# Antibody mutations at a charged surface of 7,8-dihydroneopterin aldolase

The site on 7,8-dihydroneopterin aldolase from Actinomycetota posed a problem of mixed chemistry. Arginines and glutamates lay beside prolines, valines and exposed backbone, so an antibody Fv had to cover nonpolar surface while compensating polar groups for the water it displaced. All structures and binding changes described here are computational predictions rather than experimental observations.

Target sequence: MAVTQPSNSDCIQLRGLRVVCVVGVLPEERERAQPLELDIDIYSDLSAAGDSDDLQDTVDYGSVAQTIEEICLEAKVQLLERLAQLVAERLLELDGVSTVEVTVKKIRPPVPSDLNFSAVRVTRHRQRT

Starting Fv: VH: QVHLVQSGAEVKKPGASVKVSCKASGYDFDDYAVHWVRQAPGQRLEWMGWIMPGYNHTRYSQKFQDRVTITRDTSASTAYMELSSLRSEDTAVYYCALEDIYSTSYSFEIWGQGTMVTVSS VL: DIVMTQSPDSLAVSLGERATINCKSSQNLLFSGYQKNLLAWYQQKPGQPPKLLFYWASTRASGVPDRFSGSGSGTDFTLTISSLQAEDVAVYYCHQNLKLPSTFGGGTKVEIK

Computed backbone of the complex, before any changes:
Amino acid sequence: MAVTQPSNSDCIQLRGLRVVCVVGVLPEERERAQPLELDIDIYSDLSAAGDSDDLQDTVDYGSVAQTIEEICLEAKVQLLERLAQLVAERLLELDGVSTVEVTVKKIRPPVPSDLNFSAVRVTRHRQRT
Amino acid sequence: QVHLVQSGAEVKKPGASVKVSCKASGYDFDDYAVHWVRQAPGQRLEWMGWIMPGYNHTRYSQKFQDRVTITRDTSASTAYMELSSLRSEDTAVYYCALEDIYSTSYSFEIWGQGTMVTVSS
Amino acid sequence: DIVMTQSPDSLAVSLGERATINCKSSQNLLFSGYQKNLLAWYQQKPGQPPKLLFYWASTRASGVPDRFSGSGSGTDFTLTISSLQAEDVAVYYCHQNLKLPSTFGGGTKVEIK
């Protein structure tokens, strides 16, 4: 199945967004919040903002970060896949956004192995309607 | 590394409130949950509550739920514990302690020096 | 709440002899995800805050002398001082932070006989 590619490679990046929230399936994970780290790529044509120097012509990444934090706090999901999808879907509602790539990292993965993190990465595209 | 300095000793009358501060230095305060633990003279350590970084998630021991408020000011790297409606049995040393939220130890690795709060008429 | 019960309440031991402190929890402290018992030991000397000795029941914190050892699993845990030194006079606490509220044992006062 062919995946629709963004029309250009311009993107706004958020890297290392730290959020503390409830996520996971284990009883211990349901008991209390844990640290997550998110990386976000928001694909949008940035040429207008580059020309105008006007905040109204771009995506406000401060507002994006706050929106992501609110989703993480409220969702209390079991799976990182679900959280990544909820974040991507919300960000695709922003004007001018064509594609969103969301990585959600569990910094304290609940496994005996010595891992730095476990993560999911999803890519979601705006649907044409 | 991280050093915790608590505010000085307090003497209060019954019915008053006390607010104890716990200032962190030498490290990223947002890497830690701040726990508050008290110890009455000759008694065991008693957990009062904690605050996580970020959206200031708090949990309180049921014993203190109606009287304790734990807050944090990230710009000052400082946590606060306020205990209201003080009674003589609240006379204790109050500690702040840090749990590294990125560690799997679930232990309190760093402790403040303690703040003596004396409640007497 | 998870109740932590220590025994004995106090212990007098001659210098160079073994001291043994027991801790029982009312619930299993094994965190299945990490396969670790979330039990910590603290040492508290007069006028000082507690100092972490062990986490995960048996893992030594930095700077803790080799004469200290922690053992046990599930609900039964032990702190051992193989050869008591003068500076080991303190109150020792076990602690669980698996489930909130976080709870401590009643303490064991170790003295020189």
């Amino acid at each position: 199945m062919a995946v629709t590619q963004p029309s250009n490679s311009d993107c706004i990046q958020l890297r290392g967004l730290r959020v503390v929230c409830v996520v996971g399936v284990l009883p211990e994970e349901r008991e209390r919040a844990q640290p997550l780290e998110l990386d976000i790529d928001i694909y949008s044509d940035l040429s207008a903002a580059g020309d105008s120097d006007d905040l109204q012509d771009t995506v406000d990444y401060g507002s994006v970060a706050q929106t992501i934090e609110e989703i993480c706090l409220e969702a209390k999901v079991q799976l990182l896949e679900r959280l990544a999808q909820l974040v991507a879907e919300r960000l695709l509602e922003l004007d001018g956004v064509s594609t969103v790539e969301v990585t959600v990292k569990k910094i304290r993965p609940p496994v005996p192995s010595d891992l730095n993190f476990s993560a999911v990465r999803v890519t979601r595209h705006r649907q044409r309607t | 590394q991280v050093h915790l300095v608590q505010s000085g000793a307090e003497v209060k009358k019954p019915g008053a409130s006390v607010k104890v501060s716990c200032k962190a230095s030498g490290y990223d305060f947002d890497d830690y949950a701040v726990h508050w633990v008290r110890q009455a003279p000759g008694q065991r350590l008693e957990w009062m509550g904690w605050i996580m970084p970020g959206y200031n998630h708090t949990r309180y021991s049921q014993k203190f739920q109606d009287r304790v408020t734990i807050t944090r000011d990230t710009s000052a790297s400082t946590a606060y514990m306020e205990l209201s409606s003080l009674r003589s049995e609240d006379t204790a040393v109050y500690y702040c302690a840090l749990e590294d939220i990125y560690s799997t130890s679930y232990s309190f690795e760093i402790w403040g020096q303690g703040t003596m709060v004396t409640v007497s008429s | 709440d998870i109740v932590m019960t220590q025994s004995p309440d106090s212990l007098a031991v001659s210098l160079g002899e073994r001291a043994t402190i027991n801790c029982k929890s009312s619930q299993n402290l094994l965190f299945s995800g990490y396969q670790k018992n979330l039990l910590a030991w603290y040492q508290q000397k007069p006028g000082q805050p507690p100092k972490l000795l062990f986490y995960w029941a048996s893992t030594r914190a930095s700077g803790v002398p080799d004469r200290f050892s922690g053992s046990g699993s599930g609900t039964d845990f032990t702190l051992t001082i193989s050869s008591l030194q003068a500076e080991d006079v303190a109150v020792y606490y076990c602690h669980q932070n698996l489930k909130l509220p976080s709870t401590f044992g009643g303490g064991t006062k170790v003295e020189i006989k």

Numbering is sequential along each chain. Antibody residues are marked heavy or light, and unmarked numbered residues belong to the target. Each variant was made from the parent sequence, meaning the best design at that point, and compared with it.

## Light N97Y

Light Asn97, in CDR-L3, hydrogen-bonded to Arg32 through both its backbone and its side chain. The tyrosine variant ranked worse. Only the backbone bond remained, suggesting that the ring was a poor substitute for the small amide beside this arginine.

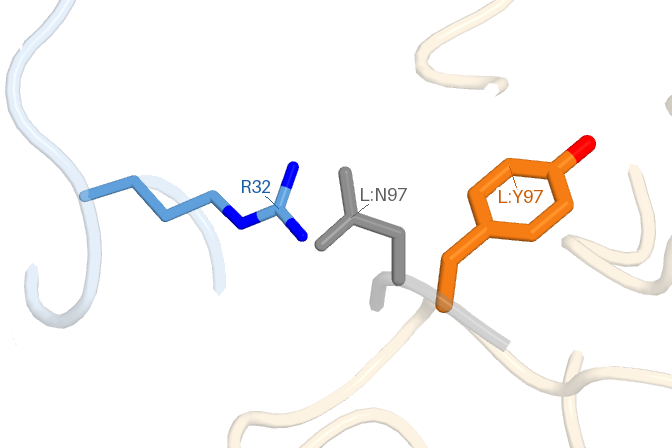
Light N97Y beside Arg32, with the old side chain in gray, the new one in orange and the target in blue. Dashes in these pictures mark polar contacts in a single prediction; the text follows the consensus of the predictions, so the two can differ.

## Light G33D

Light Gly33, in CDR-L1, made only glancing contact with Leu26, Pro110, Val111 and Pro112. Aspartate was strongly disfavored by the calculation. No reliable pose emerged, so a conflict between the carboxylate and this nonpolar patch could only be conjectured.

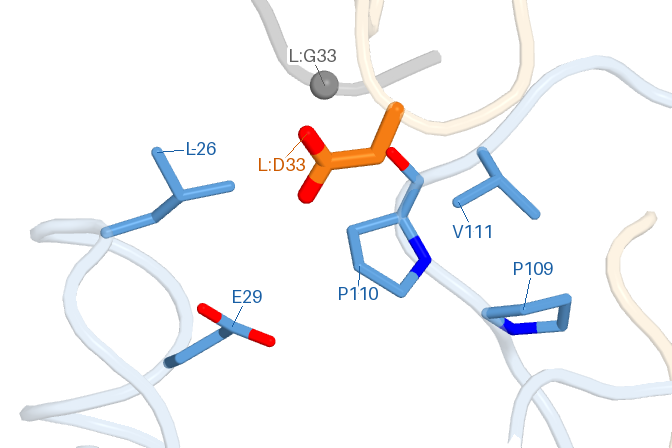
Light G33D with Leu26, Glu29, Pro109, Pro110 and Val111.

## Heavy D28N

In CDR-H1, heavy Asp28 formed a salt bridge with Arg18. Replacing it with asparagine left the ranking essentially unchanged, and the parent sequence was kept. The neutral amide merely grazed Arg18. The bridge appeared dispensable, perhaps because heavy Asp31 also paired with that arginine.

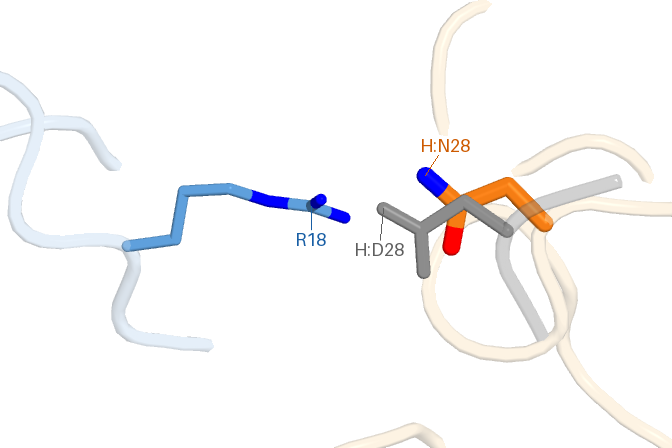
Heavy D28N beside Arg18.

## Light Y34H

Light Tyr34, in CDR-L1, rested against Pro110 and hydrogen-bonded to the backbone of Arg108. Histidine ranked better and entered the parent sequence.

The smaller ring retained the Pro110 contact and bonded to the backbone of Val111 instead. Elsewhere, Arg108 gained packing from heavy Glu99 and a backbone hydrogen bond from heavy Asp100, while heavy Met52 replaced heavy Tyr102 against Pro35. Histidine may have fitted the proline-rich loop more comfortably while still offering it a flat face.

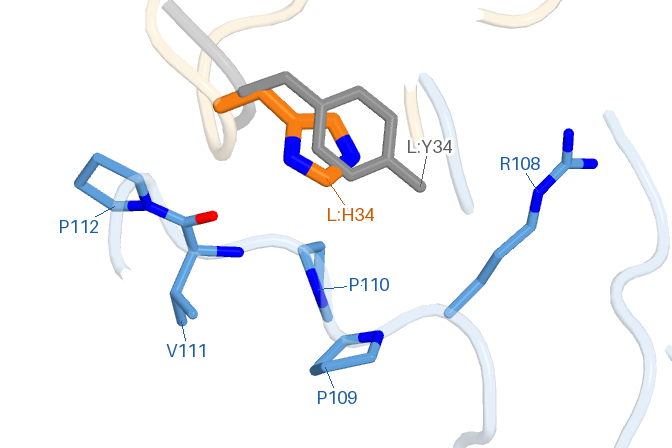
Light Y34H with the target loop from Arg108 to Pro112.

## Heavy Y106E

Heavy Tyr106, in CDR-H3, lay against both Arg32 and Arg108. The glutamate variant ranked far worse, even though it formed salt bridges with both. Heavy Glu99 already paired with these arginines, so a second carboxylate probably added too little to repay its desolvation and the loss of the ring.

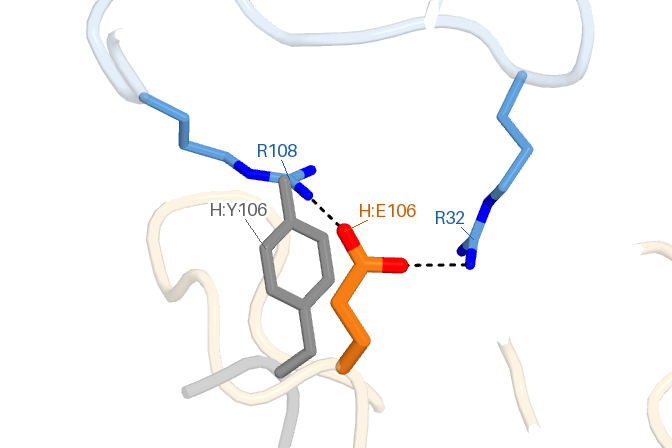
Heavy Y106E with Arg32 and Arg108.

## Heavy Y106S

The same tyrosine, packed against the two arginines, was next changed to serine. The calculation strongly disfavored this mutation. Serine scarcely reached Arg108 and no longer packed against Arg32. Together, the two replacements pointed to a need for the aromatic ring, which can offer arginine both a broad surface and cation–π attraction.

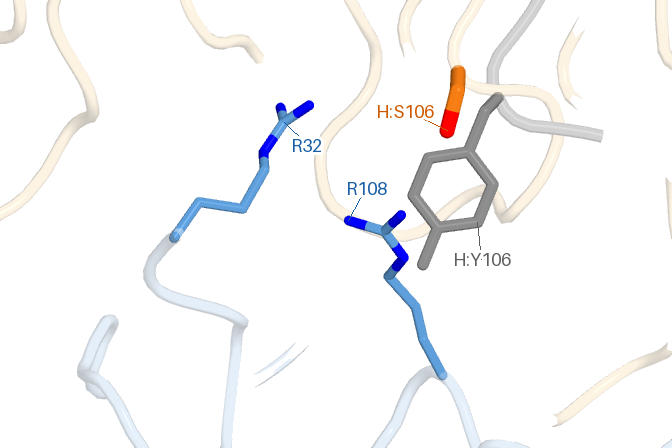
Heavy Y106S with Arg32 and Arg108.

## Light N97G

In the current parent sequence, light Asn97 bonded to Arg32 through its backbone alone. Glycine ranked worse. That bond survived, while contacts shifted elsewhere, including a move of light His34 from Pro110 to Val111. Because tyrosine had also kept the backbone bond and lost ground, the asparagine side chain probably contributed, either by shaping the loop or through an intermittent bond to Arg32.

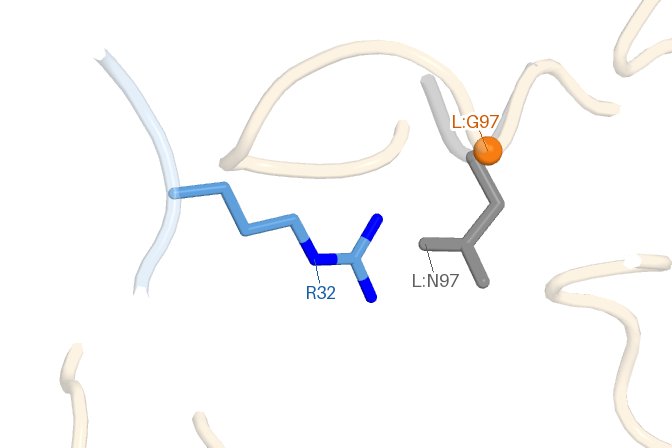
Light N97G beside Arg32.

## Heavy Y55N

Heavy Tyr55, in CDR-H2, contacted Val19, Glu69 and Leu73 and made backbone-to-backbone hydrogen bonds with Arg18 and Val20. Asparagine was favored by the calculation and was carried forward.

It stayed against Val19 and Glu69 and hydrogen-bonded to the Val20 backbone, but gave up Leu73 and the earlier main-chain pairing. A short amide is well suited to the exposed backbone of a strand, which may have outweighed the lost contacts.

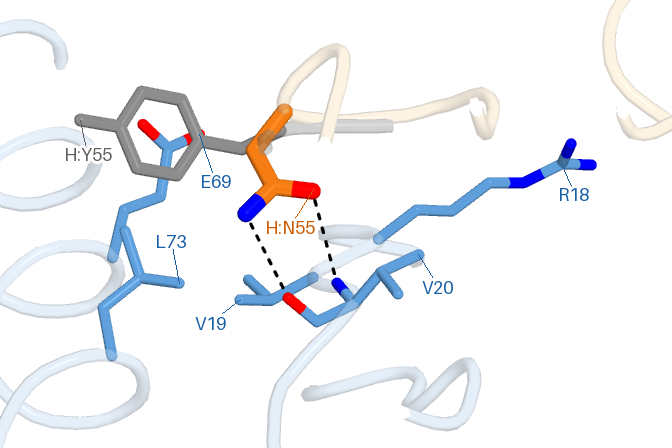
Heavy Y55N with Arg18, Val19, Val20, Glu69 and Leu73.

## Heavy S103A

Heavy Ser103, in CDR-H3, reached Arg108 through a backbone hydrogen bond. Alanine ranked about level with the parent sequence and was not adopted. The bond persisted, implying that the hydroxyl contributed little.

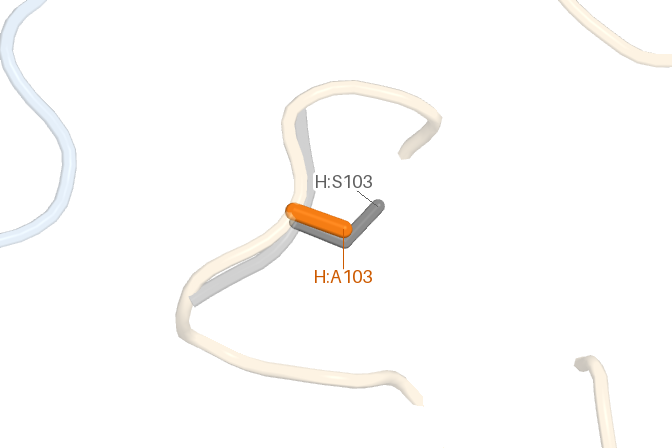
Heavy S103A, with no target residue near enough to be drawn.

## Light F31R

Light Phe31, in CDR-L1, packed against Glu28 and Pro110. With arginine in its place, the design ranked worse. The new side chain stayed against Glu28 and added a salt bridge to it, but left Pro110. The charge pair may not have covered the cost of ordering a long, flexible side chain where a ring had been.

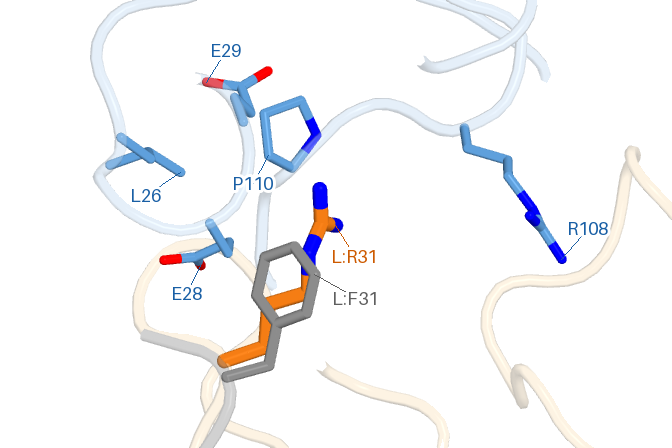
Light F31R with Leu26, Glu28, Glu29, Arg108 and Pro110.

## Heavy S103L

Heavy Ser103, whose only contact was its backbone bond to Arg108, was then replaced with leucine. The calculation showed no clear preference, and serine stayed. Leucine kept the bond and added no packing, consistent with a side chain directed away from the target.

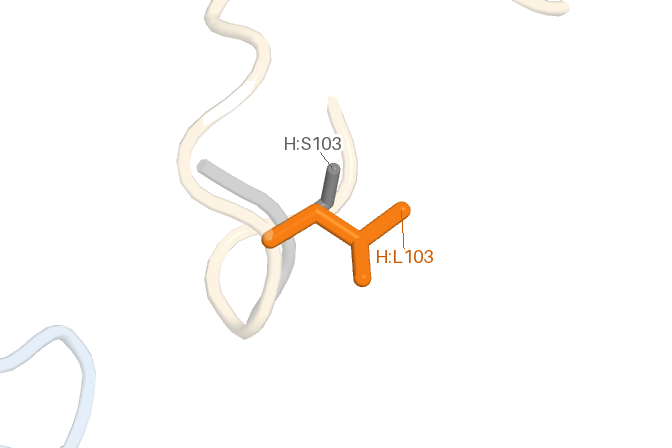
Heavy S103L, with no target residue within drawing distance.

## Heavy H57T

In CDR-H2, heavy His57 sat against Val20 and Ala33. Threonine was disfavored. It kept the Val20 packing and gained a hydrogen bond to that residue's backbone, but lost Ala33, and heavy Trp50 no longer lay against Arg32. The wider packing available with histidine was probably worth more than the added bond.

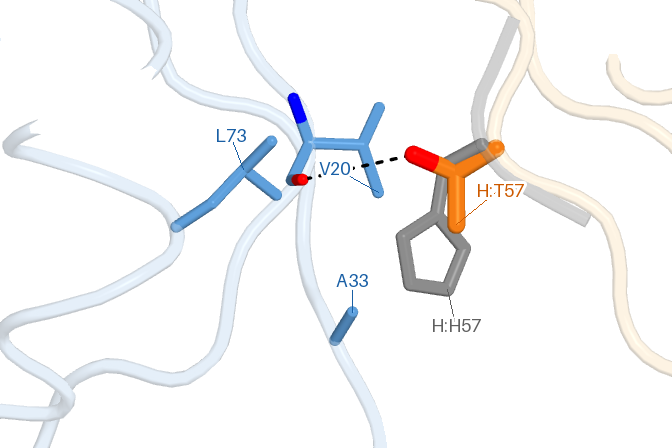
Heavy H57T with Val20, Ala33 and Leu73.

## Light G33L

Light Gly33, still just brushing Leu26 and the stretch from Pro110 to Pro112, was changed to leucine. This variant ranked far worse. Leucine did pack against Leu26 and Pro110, but neighboring light Ser32 lost its backbone bond to Glu28. Since charged and nonpolar replacements were both costly, the position probably depended on the small size or backbone freedom of glycine.

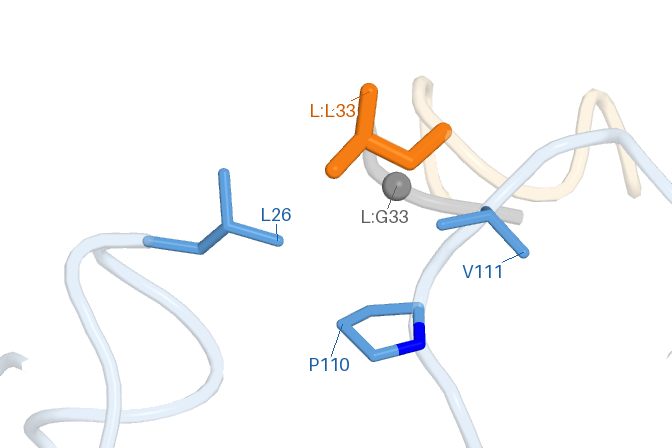
Light G33L with Leu26, Pro110 and Val111.

## Light F31H

Histidine was substituted for light Phe31, which contacted Glu28 and Pro110. The variant ranked better and became the parent sequence.

Histidine packed against Glu28 alone. Heavy Arg59 gained a hydrogen bond to the Glu31 backbone, while heavy Ile101 lost its backbone bond to Arg108. The arginine variant had also left Pro110, so that loss could not distinguish the two outcomes. A compact, polar ring may have suited the glutamate better than either a nonpolar ring or a long cation.

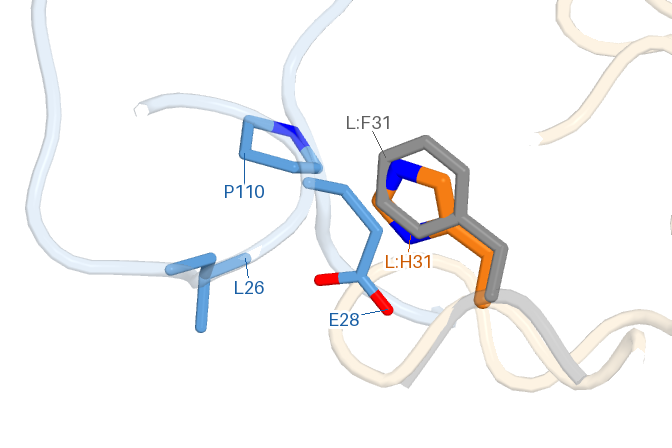
Light F31H with Leu26, Glu28 and Pro110.

## Heavy D100A

Heavy Asp100, in CDR-H3, hydrogen-bonded to Arg108 through its backbone. Alanine made no appreciable difference to the ranking and was not retained. The bond was preserved, and the carboxylate appeared unnecessary despite the nearby arginine.

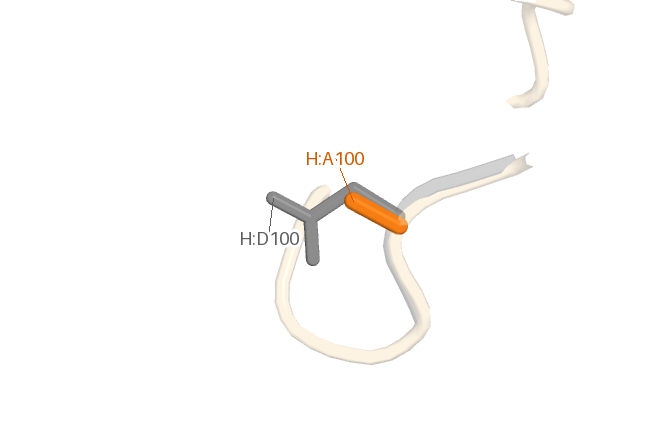
Heavy D100A, with no target residue close enough to be shown.

## Light H34A

Light His34 lay against Pro110 in the parent sequence. Truncation to alanine was disfavored by the calculation. The methyl group only skimmed Pro110, Val111 and Pro112, supporting the inference that this position benefited from a ring against the proline.

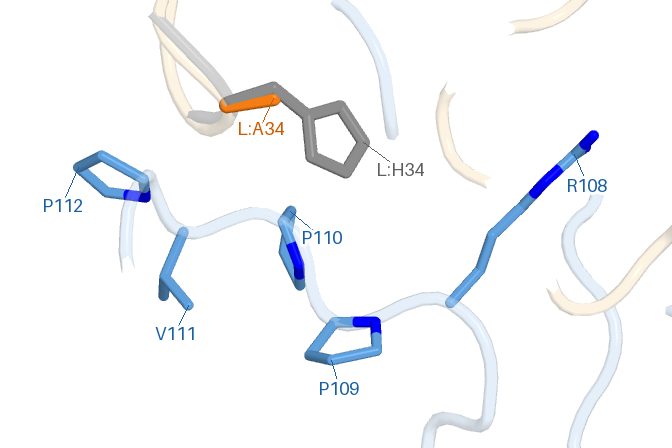
Light H34A with the target loop from Arg108 to Pro112.

## Light Y34H, heavy Y55N and light F31H combined

The best design carried these three mutations. It ranked far better than the starting Fv, and its interface was predicted with confidence.

Final Fv: VH: QVHLVQSGAEVKKPGASVKVSCKASGYDFDDYAVHWVRQAPGQRLEWMGWIMPGNNHTRYSQKFQDRVTITRDTSASTAYMELSSLRSEDTAVYYCALEDIYSTSYSFEIWGQGTMVTVSS VL: DIVMTQSPDSLAVSLGERATINCKSSQNLLHSGHQKNLLAWYQQKPGQPPKLLFYWASTRASGVPDRFSGSGSGTDFTLTISSLQAEDVAVYYCHQNLKLPSTFGGGTKVEIK

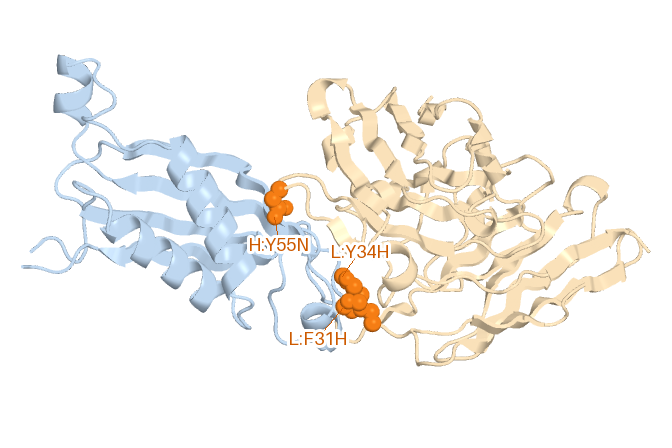
The final complex, with the target in pale blue, the antibody in pale orange and the mutated side chains as orange spheres.

## What the predictions favored

The favored interface centered on the target's arginines. Arg32 and Arg108 were met by an acid at heavy 99, which was never varied, and an aromatic ring at heavy 106, with asparagine preferred at light 97 beside Arg32. Arg18 was held by heavy Asp31 and heavy Tyr102, both also untested.

Around this center, the predictions favored compact polar side chains that could still pack: histidine at light 31 against Glu28, at light 34 against Pro110 and at heavy 57 against Val20 and Ala33, together with asparagine at heavy 55 for the Val20 backbone. Heavy 100 and heavy 103 bonded through their backbones and tolerated the replacements tried, and heavy 28 did not need its charge.

The changes most worth avoiding were adding a side chain at light Gly33 and removing the ring at heavy 106. More generally, a new salt bridge or hydrogen bond did not guarantee better predicted binding: at heavy 106, light 31 and heavy 57, variants that traded a ring for one ranked worse.